Side-chain swaps in an antibody Fv against a DUF4164 family protein

The target is a DUF4164 family protein from Pseudomonadota: MADGNDAQRELNEITGALDVLFTLRVEFATWLEEAQSEERKEELDNVFRHVAAMEEEFQRRREAIAKQLAGG

Starting Fv (heavy and light residues are prefixed H: and L:, target residues are unprefixed, and each chain is numbered sequentially): VH: QVQLVQSGAEVKKPGSSVKVSCKASGGDPNRPLVSWVRQAPGQGLEWMGGIIYPRGKTNYAQKFQGRVTITADESTSTAYMELSSLRSEDTAVYYCARVDNDQRGGLAIWGQGTMVTVSS VL: DIQMTQSPSTLSASVGDRVTITCRASRDIGKELAWYQQKPGKAPKLLIYLADSLGSGVPSRFSGSGSGTEFTLTISSLQPDDFATYYCQQYLIFLSFTFGGGTKVEIK

Modelled complex:
Amino acid sequence: MADGNDAQRELNEITGALDVLFTLRVEFATWLEEAQSEERKEELDNVFRHVAAMEEEFQRRREAIAKQLAGG
Amino acid sequence: QVQLVQSGAEVKKPGSSVKVSCKASGGDPNRPLVSWVRQAPGQGLEWMGGIIYPRGKTNYAQKFQGRVTITADESTSTAYMELSSLRSEDTAVYYCARVDNDQRGGLAIWGQGTMVTVSS
Amino acid sequence: DIQMTQSPSTLSASVGDRVTITCRASRDIGKELAWYQQKPGKAPKLLIYLADSLGSGVPSRFSGSGSGTEFTLTISSLQPDDFATYYCQQYLIFLSFTFGGGTKVEIK
Repeated sequence: MADGNDAQRELNEITGALDVLFTLRVEFATWLEEAQSEERKEELDNVFRHVAAMEEEFQRRREAIAKQLAGG
Repeated sequence: QVQLVQSGAEVKKPGSSVKVSCKASGGDPNRPLVSWVRQAPGQGLEWMGGIIYPRGKTNYAQKFQGRVTITADESTSTAYMELSSLRSEDTAVYYCARVDNDQRGGLAIWGQGTMVTVSS
Repeated sequence: DIQMTQSPSTLSASVGDRVTITCRASRDIGKELAWYQQKPGKAPKLLIYLADSLGSGVPSRFSGSGSGTEFTLTISSLQPDDFATYYCQQYLIFLSFTFGGGTKVEIK
């Protein structure tokens, strides 16, 4: 099992990654709104969903680490 | 703990405009997403639009496009929603709501609501 | 726009009942789905995010499930405090959220 120092470092790194993914979702939403064709919209929507899925995985890992740190 | 405090209830005449404020307290350090949601008496929740700090990027539900303007003043941590050309159907409680940084996407923090009554 | 359809619109139940509410998205939203509880005269309260994660301070009798286009909110043993209206909401597309029509849970 990871000690508290390692888990806290991972938590910080995951939080930083989530900030990046949030920014990408904002940018993709902007691009989706401005898309000129249905084909372009579908491509951007697909990418948007993959970014959201990555965010979900990181959020779940963050929750698991947070529980580990609280449970101790 | 972020709290959202909205401006008080308003009574408006048809054809006028209303501007509701939503002040955040307790700090909000990262890219907050603020949404405006309304609820007519006896009806469900209806998303009107939103704004993302600090970029000031906005988008509005099609139903309100052209009548709603959402703005923000980062220096006072206050968002605003202005609805123009009011009709009696706009009588509703107007809420501001925002994402918690930890629960991104879910609207975890809601203002108390502002009743706007549109009558002749 | 992503349309969200809730069912039932009204549900009658007794204290202690297991209650299930369904939400359907018009297209695949992954797990980007939230559930809210609202009591008369009050702002909505976030119950569930990411389809199945409990919001802060939410009792464990609430649970969510689903992904893609079909989602459920379950109350394992209904309490008096749980008589309220429940809404689902997709947040896959930032700045383009949509709510379901709501499900009113009433005393039987």

All structures here are computer models, and every effect on binding is predicted from them rather than measured.

Design 1. The swap H:N30S leaves predicted affinity about the same. H:Asn30 only grazes target Asp19, and the shorter serine finds no steady partner, so little seems to be at stake. Although H:Gln103 gains a backbone hydrogen bond with Gln59, the starting Fv remains the reference, meaning the best design so far, on which the next is built.

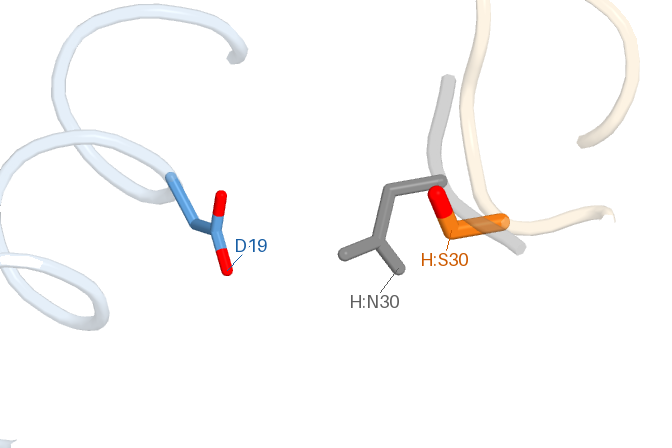
H:N30S beside target Asp19, with the old side chain in gray, the new one in orange and the target in blue. Dashes in these pictures mark polar contacts in a single prediction; some don't hold up in repeat predictions, and the text doesn't count them.

Design 2. Together, H:R104L and L:K31R are predicted to be tolerated, with no real gain. H:Leu104 keeps the arginine's packing against Leu18, adds Glu55 and removes a positive charge near Arg62, but gives up a salt bridge to Asp19. L:Arg31 forms a salt bridge with Glu56 while remaining, like the lysine, close to positive Arg60. These effects may cancel, and neither swap is kept.

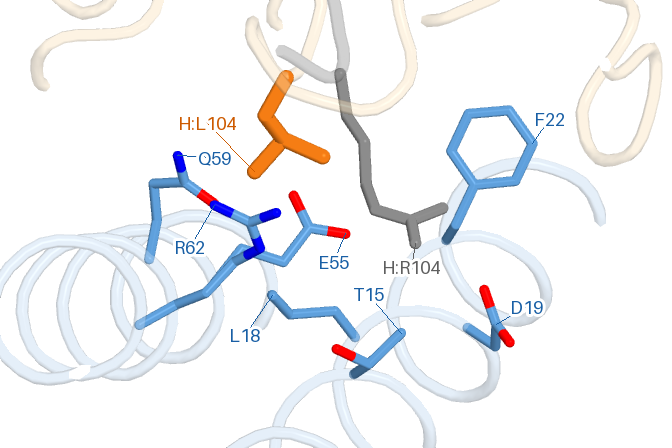
H:R104L among target residues including Leu18, Asp19, Glu55 and Arg62.

Design 3. With H:K57R and L:I93S, predicted affinity is essentially unchanged. H:Arg57 retains the lysine's contacts with Thr30 and Glu34 and adds a salt bridge to Glu33. The small, polar L:Ser93 loses the isoleucine's packing against Leu32 and Phe48. Better charge pairing may offset lost hydrophobic contact, though other contacts shift too. The reference stands.

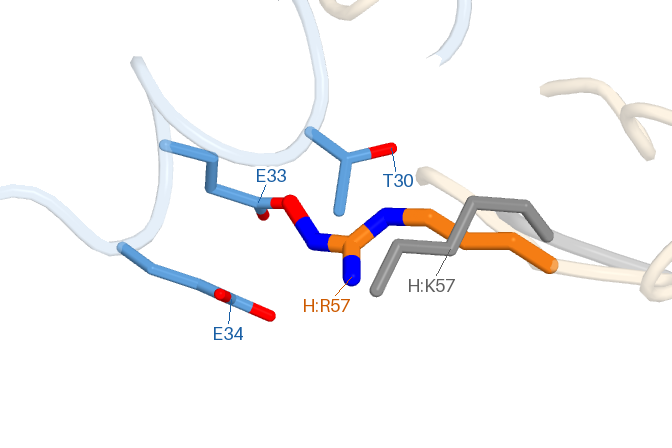
H:K57R with target Thr30, Glu33 and Glu34.

Design 4. L:K31E is predicted to strengthen binding. L:Lys31 lies against Glu56 but holds its positive charge near Arg60, and glutamate turns that repulsion into a salt bridge. This apparently outweighs the new like-charge pairing with Glu56, whereas arginine here brings no net benefit in design 2. Elsewhere, L:Leu50 meets Arg60 and L:Ser53 hydrogen bonds to Glu63, while L:Arg27 loses its bridge to Asp45. This design becomes the reference.

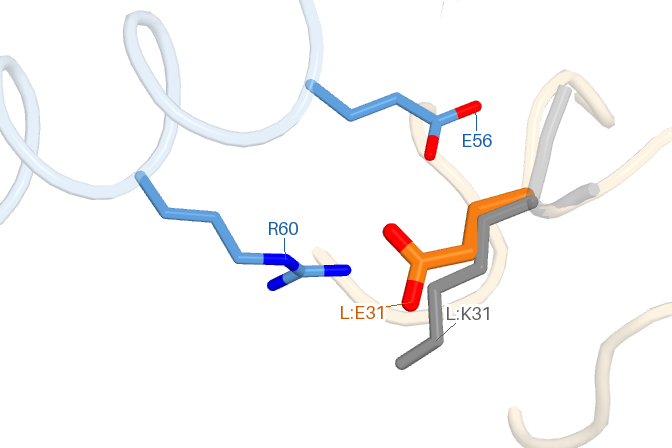
L:K31E with target Glu56 and Arg60.

Design 5. Combining H:R104P, L:G30L and L:E32S gives a predicted gain. H:Pro104 rests against Gln59, shedding the arginine's contacts with Leu18 and Asp19 along with its repulsion from Arg62. Where glycine offers almost nothing, L:Leu30 covers Ala52, Ala53 and Glu56, a helical patch whose small alanines leave room for a larger partner. L:Ser32 gives up the glutamate's salt bridge to Arg25 but hydrogen bonds to both Arg25 and Glu56, as a neutral hydroxyl can between opposite charges. No swap can be credited alone, and all three carry forward.

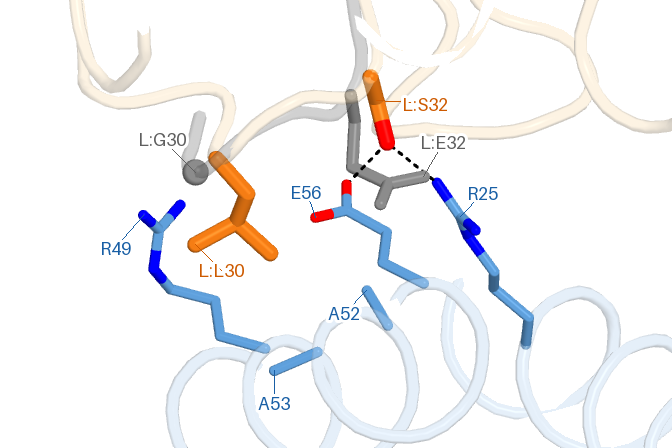
L:E32S and L:G30L with target Arg25, Arg49, Ala52, Ala53 and Glu56.

Design 6. L:D28Q, L:S32G and L:F94H are predicted to be severely damaging as a set. The model cannot place this Fv reliably, so its contacts are unknown. In the reference, L:Asp28 pairs with Arg49, L:Ser32 bonds to Arg25 and Glu56, and L:Phe94 sits against Phe22, Arg25 and Val26. Removing a charge, a hydroxyl and a hydrophobic ring may undermine several anchors at once. The swaps are dropped.

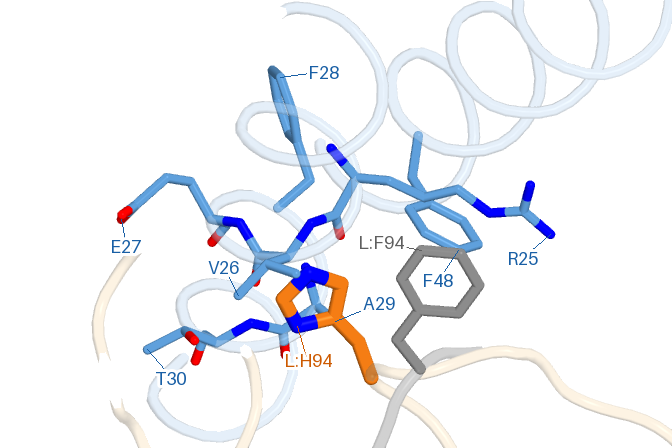
L:F94H overlaid on the reference pose, near target Arg25, Val26, Ala29 and Phe48.

Design 7. Predicted affinity is lower with L:D28E, L:Y49W and L:Y91F. Despite keeping its charge, L:Glu28 loses the aspartate's hold on Arg49. L:Trp49 lies against Gln59 and lacks the tyrosine's hydrogen bond and packing with Glu63. L:Phe91 preserves the backbone hydrogen bond to Arg25. The lost polar contacts are plausible causes, and the reference is unchanged.

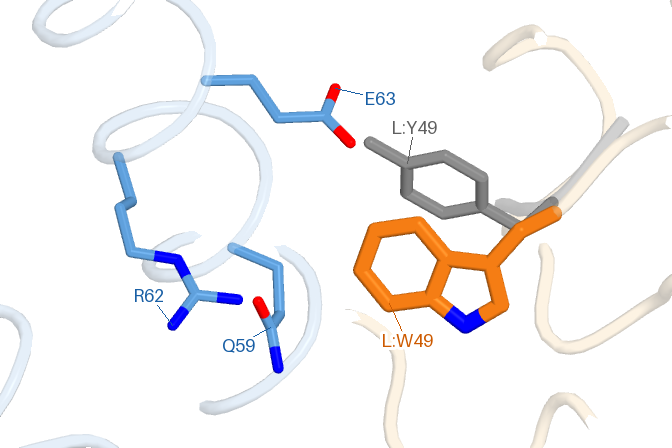
L:Y49W with target Gln59, Arg62 and Glu63.

Design 8. The combination of L:Y49G, L:L50I and L:Y91F is expected to hurt. Glycine removes the contact of L:Tyr49 with Glu63. L:Ile50 stays on Arg60 but exchanges Glu56 for Gln59, and L:Phe91 again keeps its bond to Arg25. Designs 7 and 8 share both the loss at Glu63 and L:Y91F, so they cannot tell us which matters. Nothing carries forward.

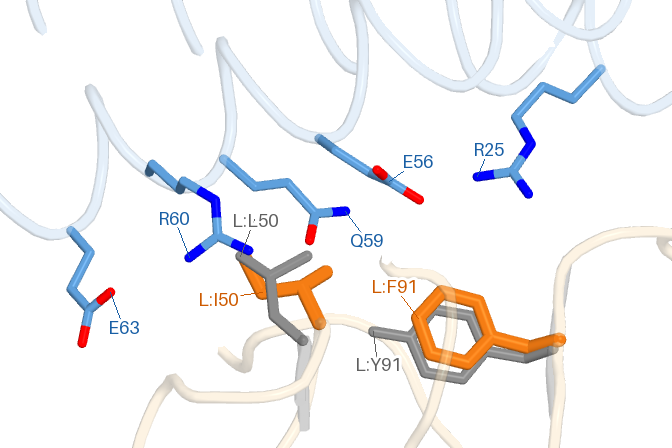
L:L50I and L:Y91F with target Arg25, Glu56, Gln59, Arg60 and Glu63.

Design 9. On its own, L:F94Y is predicted to be advantageous. The ring keeps its place against Phe22, Arg25 and Val26, and the tyrosine now also reaches Glu55, hydrogen bonding to it and to Arg25. The added hydroxyl seems to satisfy the charged edge of this patch without sacrificing packing. L:Tyr94 joins the reference.

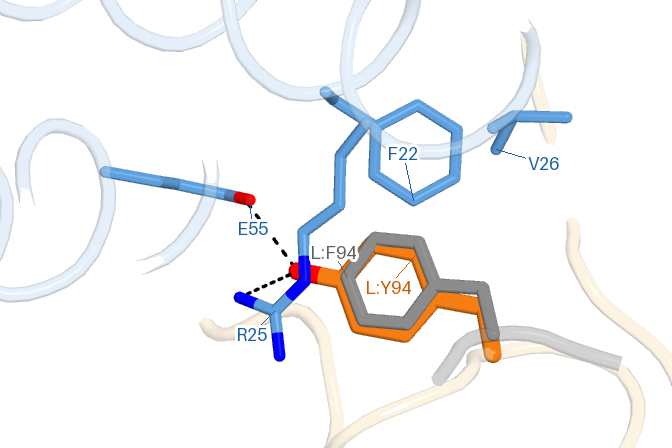
L:F94Y with target Phe22, Arg25, Val26 and Glu55.

Design 10. L:Y49K, L:D52L and L:L92Y produce little predicted change. L:Lys49 replaces the tyrosine's hydrogen bond to Glu63 with a salt bridge, suggesting that a polar partner matters more here than a ring. L:Leu52 forfeits the aspartate's bridge to Arg60, while L:Tyr92 keeps the leucine's contacts with Arg25 and Phe48 and adds Ala52. The trades appear to balance, and the reference stays.

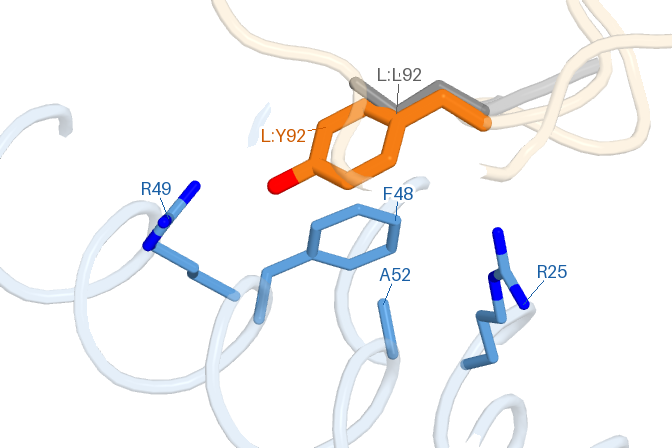
L:L92Y with target Arg25, Phe48, Arg49 and Ala52.

Design 11. Pairing L:L30F with L:S32E brings a large predicted loss. No trustworthy bound arrangement emerges, so only the old contacts offer clues. Phenylalanine may be too bulky where L:Leu30 fits over Ala52 and Ala53, and L:Glu32 would put a negative charge back beside Glu56. The starting Fv accommodates that glutamate alongside L:Gly30, so crowding between the larger residues may contribute. Both swaps are discarded.

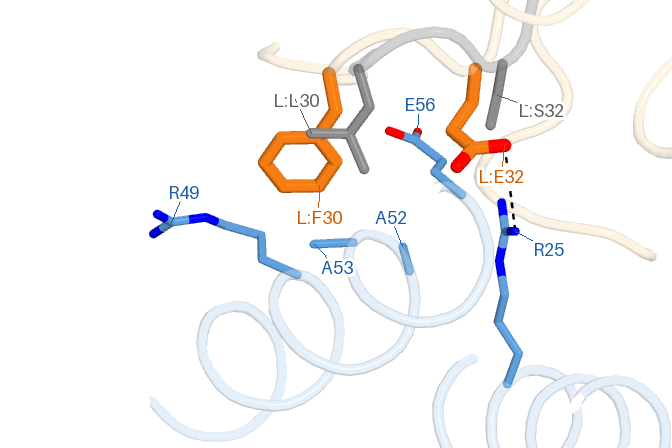
L:L30F and L:S32E with target Arg25, Arg49, Ala52, Ala53 and Glu56.

Design 12. With H:R55L and L:S96N, predicted affinity is higher. H:Arg55, paired with Glu27 in the starting Fv, only brushes Thr23 and Glu27 in the reference, whereas leucine settles against hydrophobic Val26. Neither L:Ser96 nor L:Asn96 steadily touches the target. Elsewhere, H:Ile52 gains Phe22, H:Lys57 gains Val26 and H:Asn101 makes a backbone hydrogen bond with Arg62, while H:Arg31 loses a salt bridge to Asp19. Closer nonpolar packing is a likely explanation, but an indirect effect of L:Asn96 remains possible. Both swaps enter the reference.

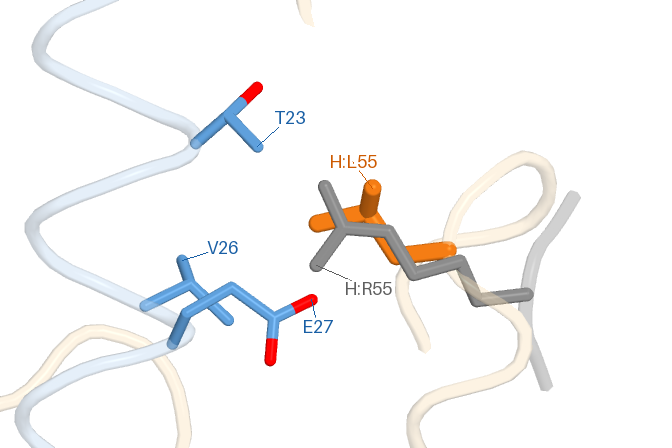
H:R55L with target Thr23, Val26 and Glu27.

Design 13. H:R31Q is predicted to be neutral. H:Arg31 leans on Phe22, and glutamine makes no lasting contact. That packing appears dispensable, perhaps because H:Ile52 and L:Tyr94 also cover Phe22. The reference keeps its arginine.

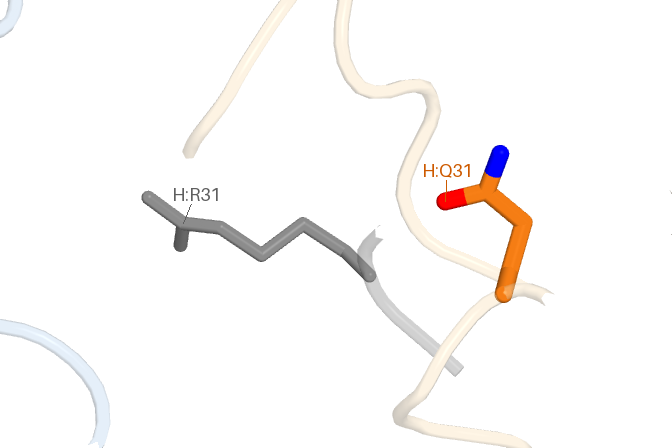
H:R31Q, with the reference overlaid on the new pose and no target residue close enough to draw.

Design 14. L:Y94E is predicted to weaken binding greatly. The model finds no reliable way to seat this variant. Glutamate removes the ring that covers Phe22 and Val26 and would bring a negative charge toward Glu55, costs that any attraction to Arg25 apparently cannot repay. L:Tyr94 stays.

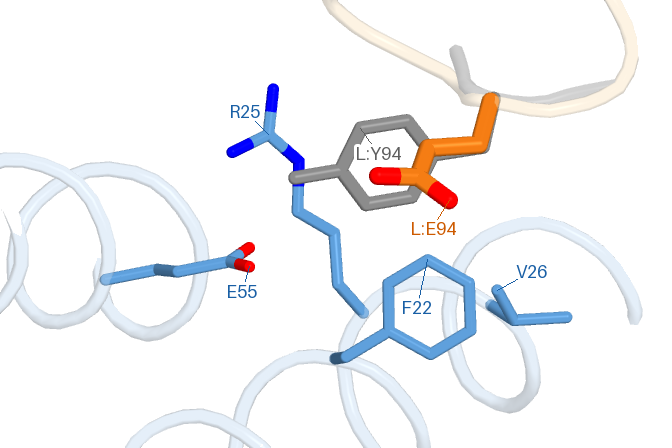
L:Y94E overlaid on the reference pose, with target Phe22, Arg25, Val26 and Glu55.

Design 15. H:K57R, L:Y91S and L:I93S together are expected to hurt. H:Arg57 reproduces the lysine's contacts with Val26 and Glu27, and L:Ser91 keeps the backbone bond to Arg25. L:Ser93 only skims Ala29 and Phe48, losing the isoleucine's packing on the latter. Because H:K57R and L:I93S are tolerated in design 3, suspicion falls on L:Y91S, although that reference differs and the contacts reveal no cost at L:Ser91. None of the swaps is kept.

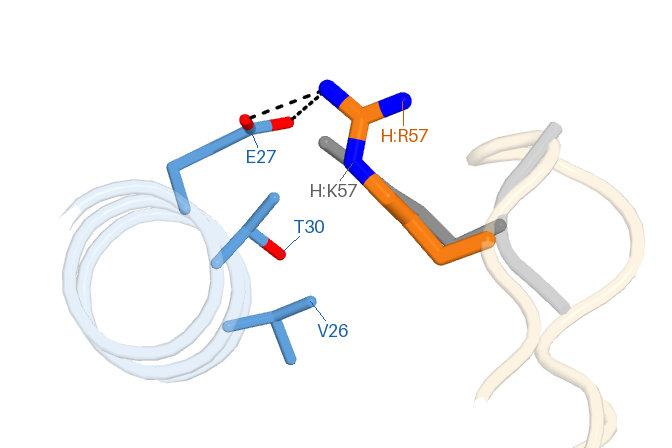
H:K57R with target Val26, Glu27 and Thr30.

The best design overall is design 12, with a confidently modelled interface and a predicted affinity far higher than that of the starting Fv. It carries H:R55L, H:R104P, L:G30L, L:K31E, L:E32S, L:F94Y and L:S96N.

Its sequence is: VH: QVQLVQSGAEVKKPGSSVKVSCKASGGDPNRPLVSWVRQAPGQGLEWMGGIIYPLGKTNYAQKFQGRVTITADESTSTAYMELSSLRSEDTAVYYCARVDNDQPGGLAIWGQGTMVTVSS VL: DIQMTQSPSTLSASVGDRVTITCRASRDILESLAWYQQKPGKAPKLLIYLADSLGSGVPSRFSGSGSGTEFTLTISSLQPDDFATYYCQQYLIYLNFTFGGGTKVEIK

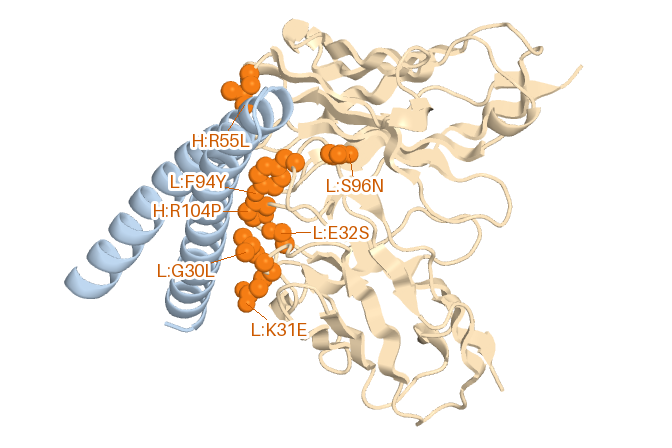
The final complex, with the target in pale blue, the Fv in pale orange and side chains that differ from the start as orange spheres.

The predictions favor an interface carried mostly by the light chain. The clearest evidence, from single swaps, supports L:Tyr94, whose ring covers Phe22 and Val26 while it hydrogen bonds to Arg25 and Glu55, and an acidic L:Glu31 facing Arg60. Combined swaps suggest an aliphatic L:Leu30 over the target's alanines, a small polar L:Ser32 between Arg25 and Glu56, and a hydrogen-bonding or positive partner for Glu63 at L:49. On the heavy chain, they point to hydrophobic H:Leu55 against Val26 and uncharged H:Pro104 beside Gln59, while H:30 and H:31 tolerate the polar replacements tried.

The predictions most clearly disfavor an acid at L:94. With less certainty, since these swaps come in groups, they also argue against histidine there, a bulky ring at L:30 combined with an acid at L:32, losing the contact between L:49 and Glu63, and replacing L:Tyr91.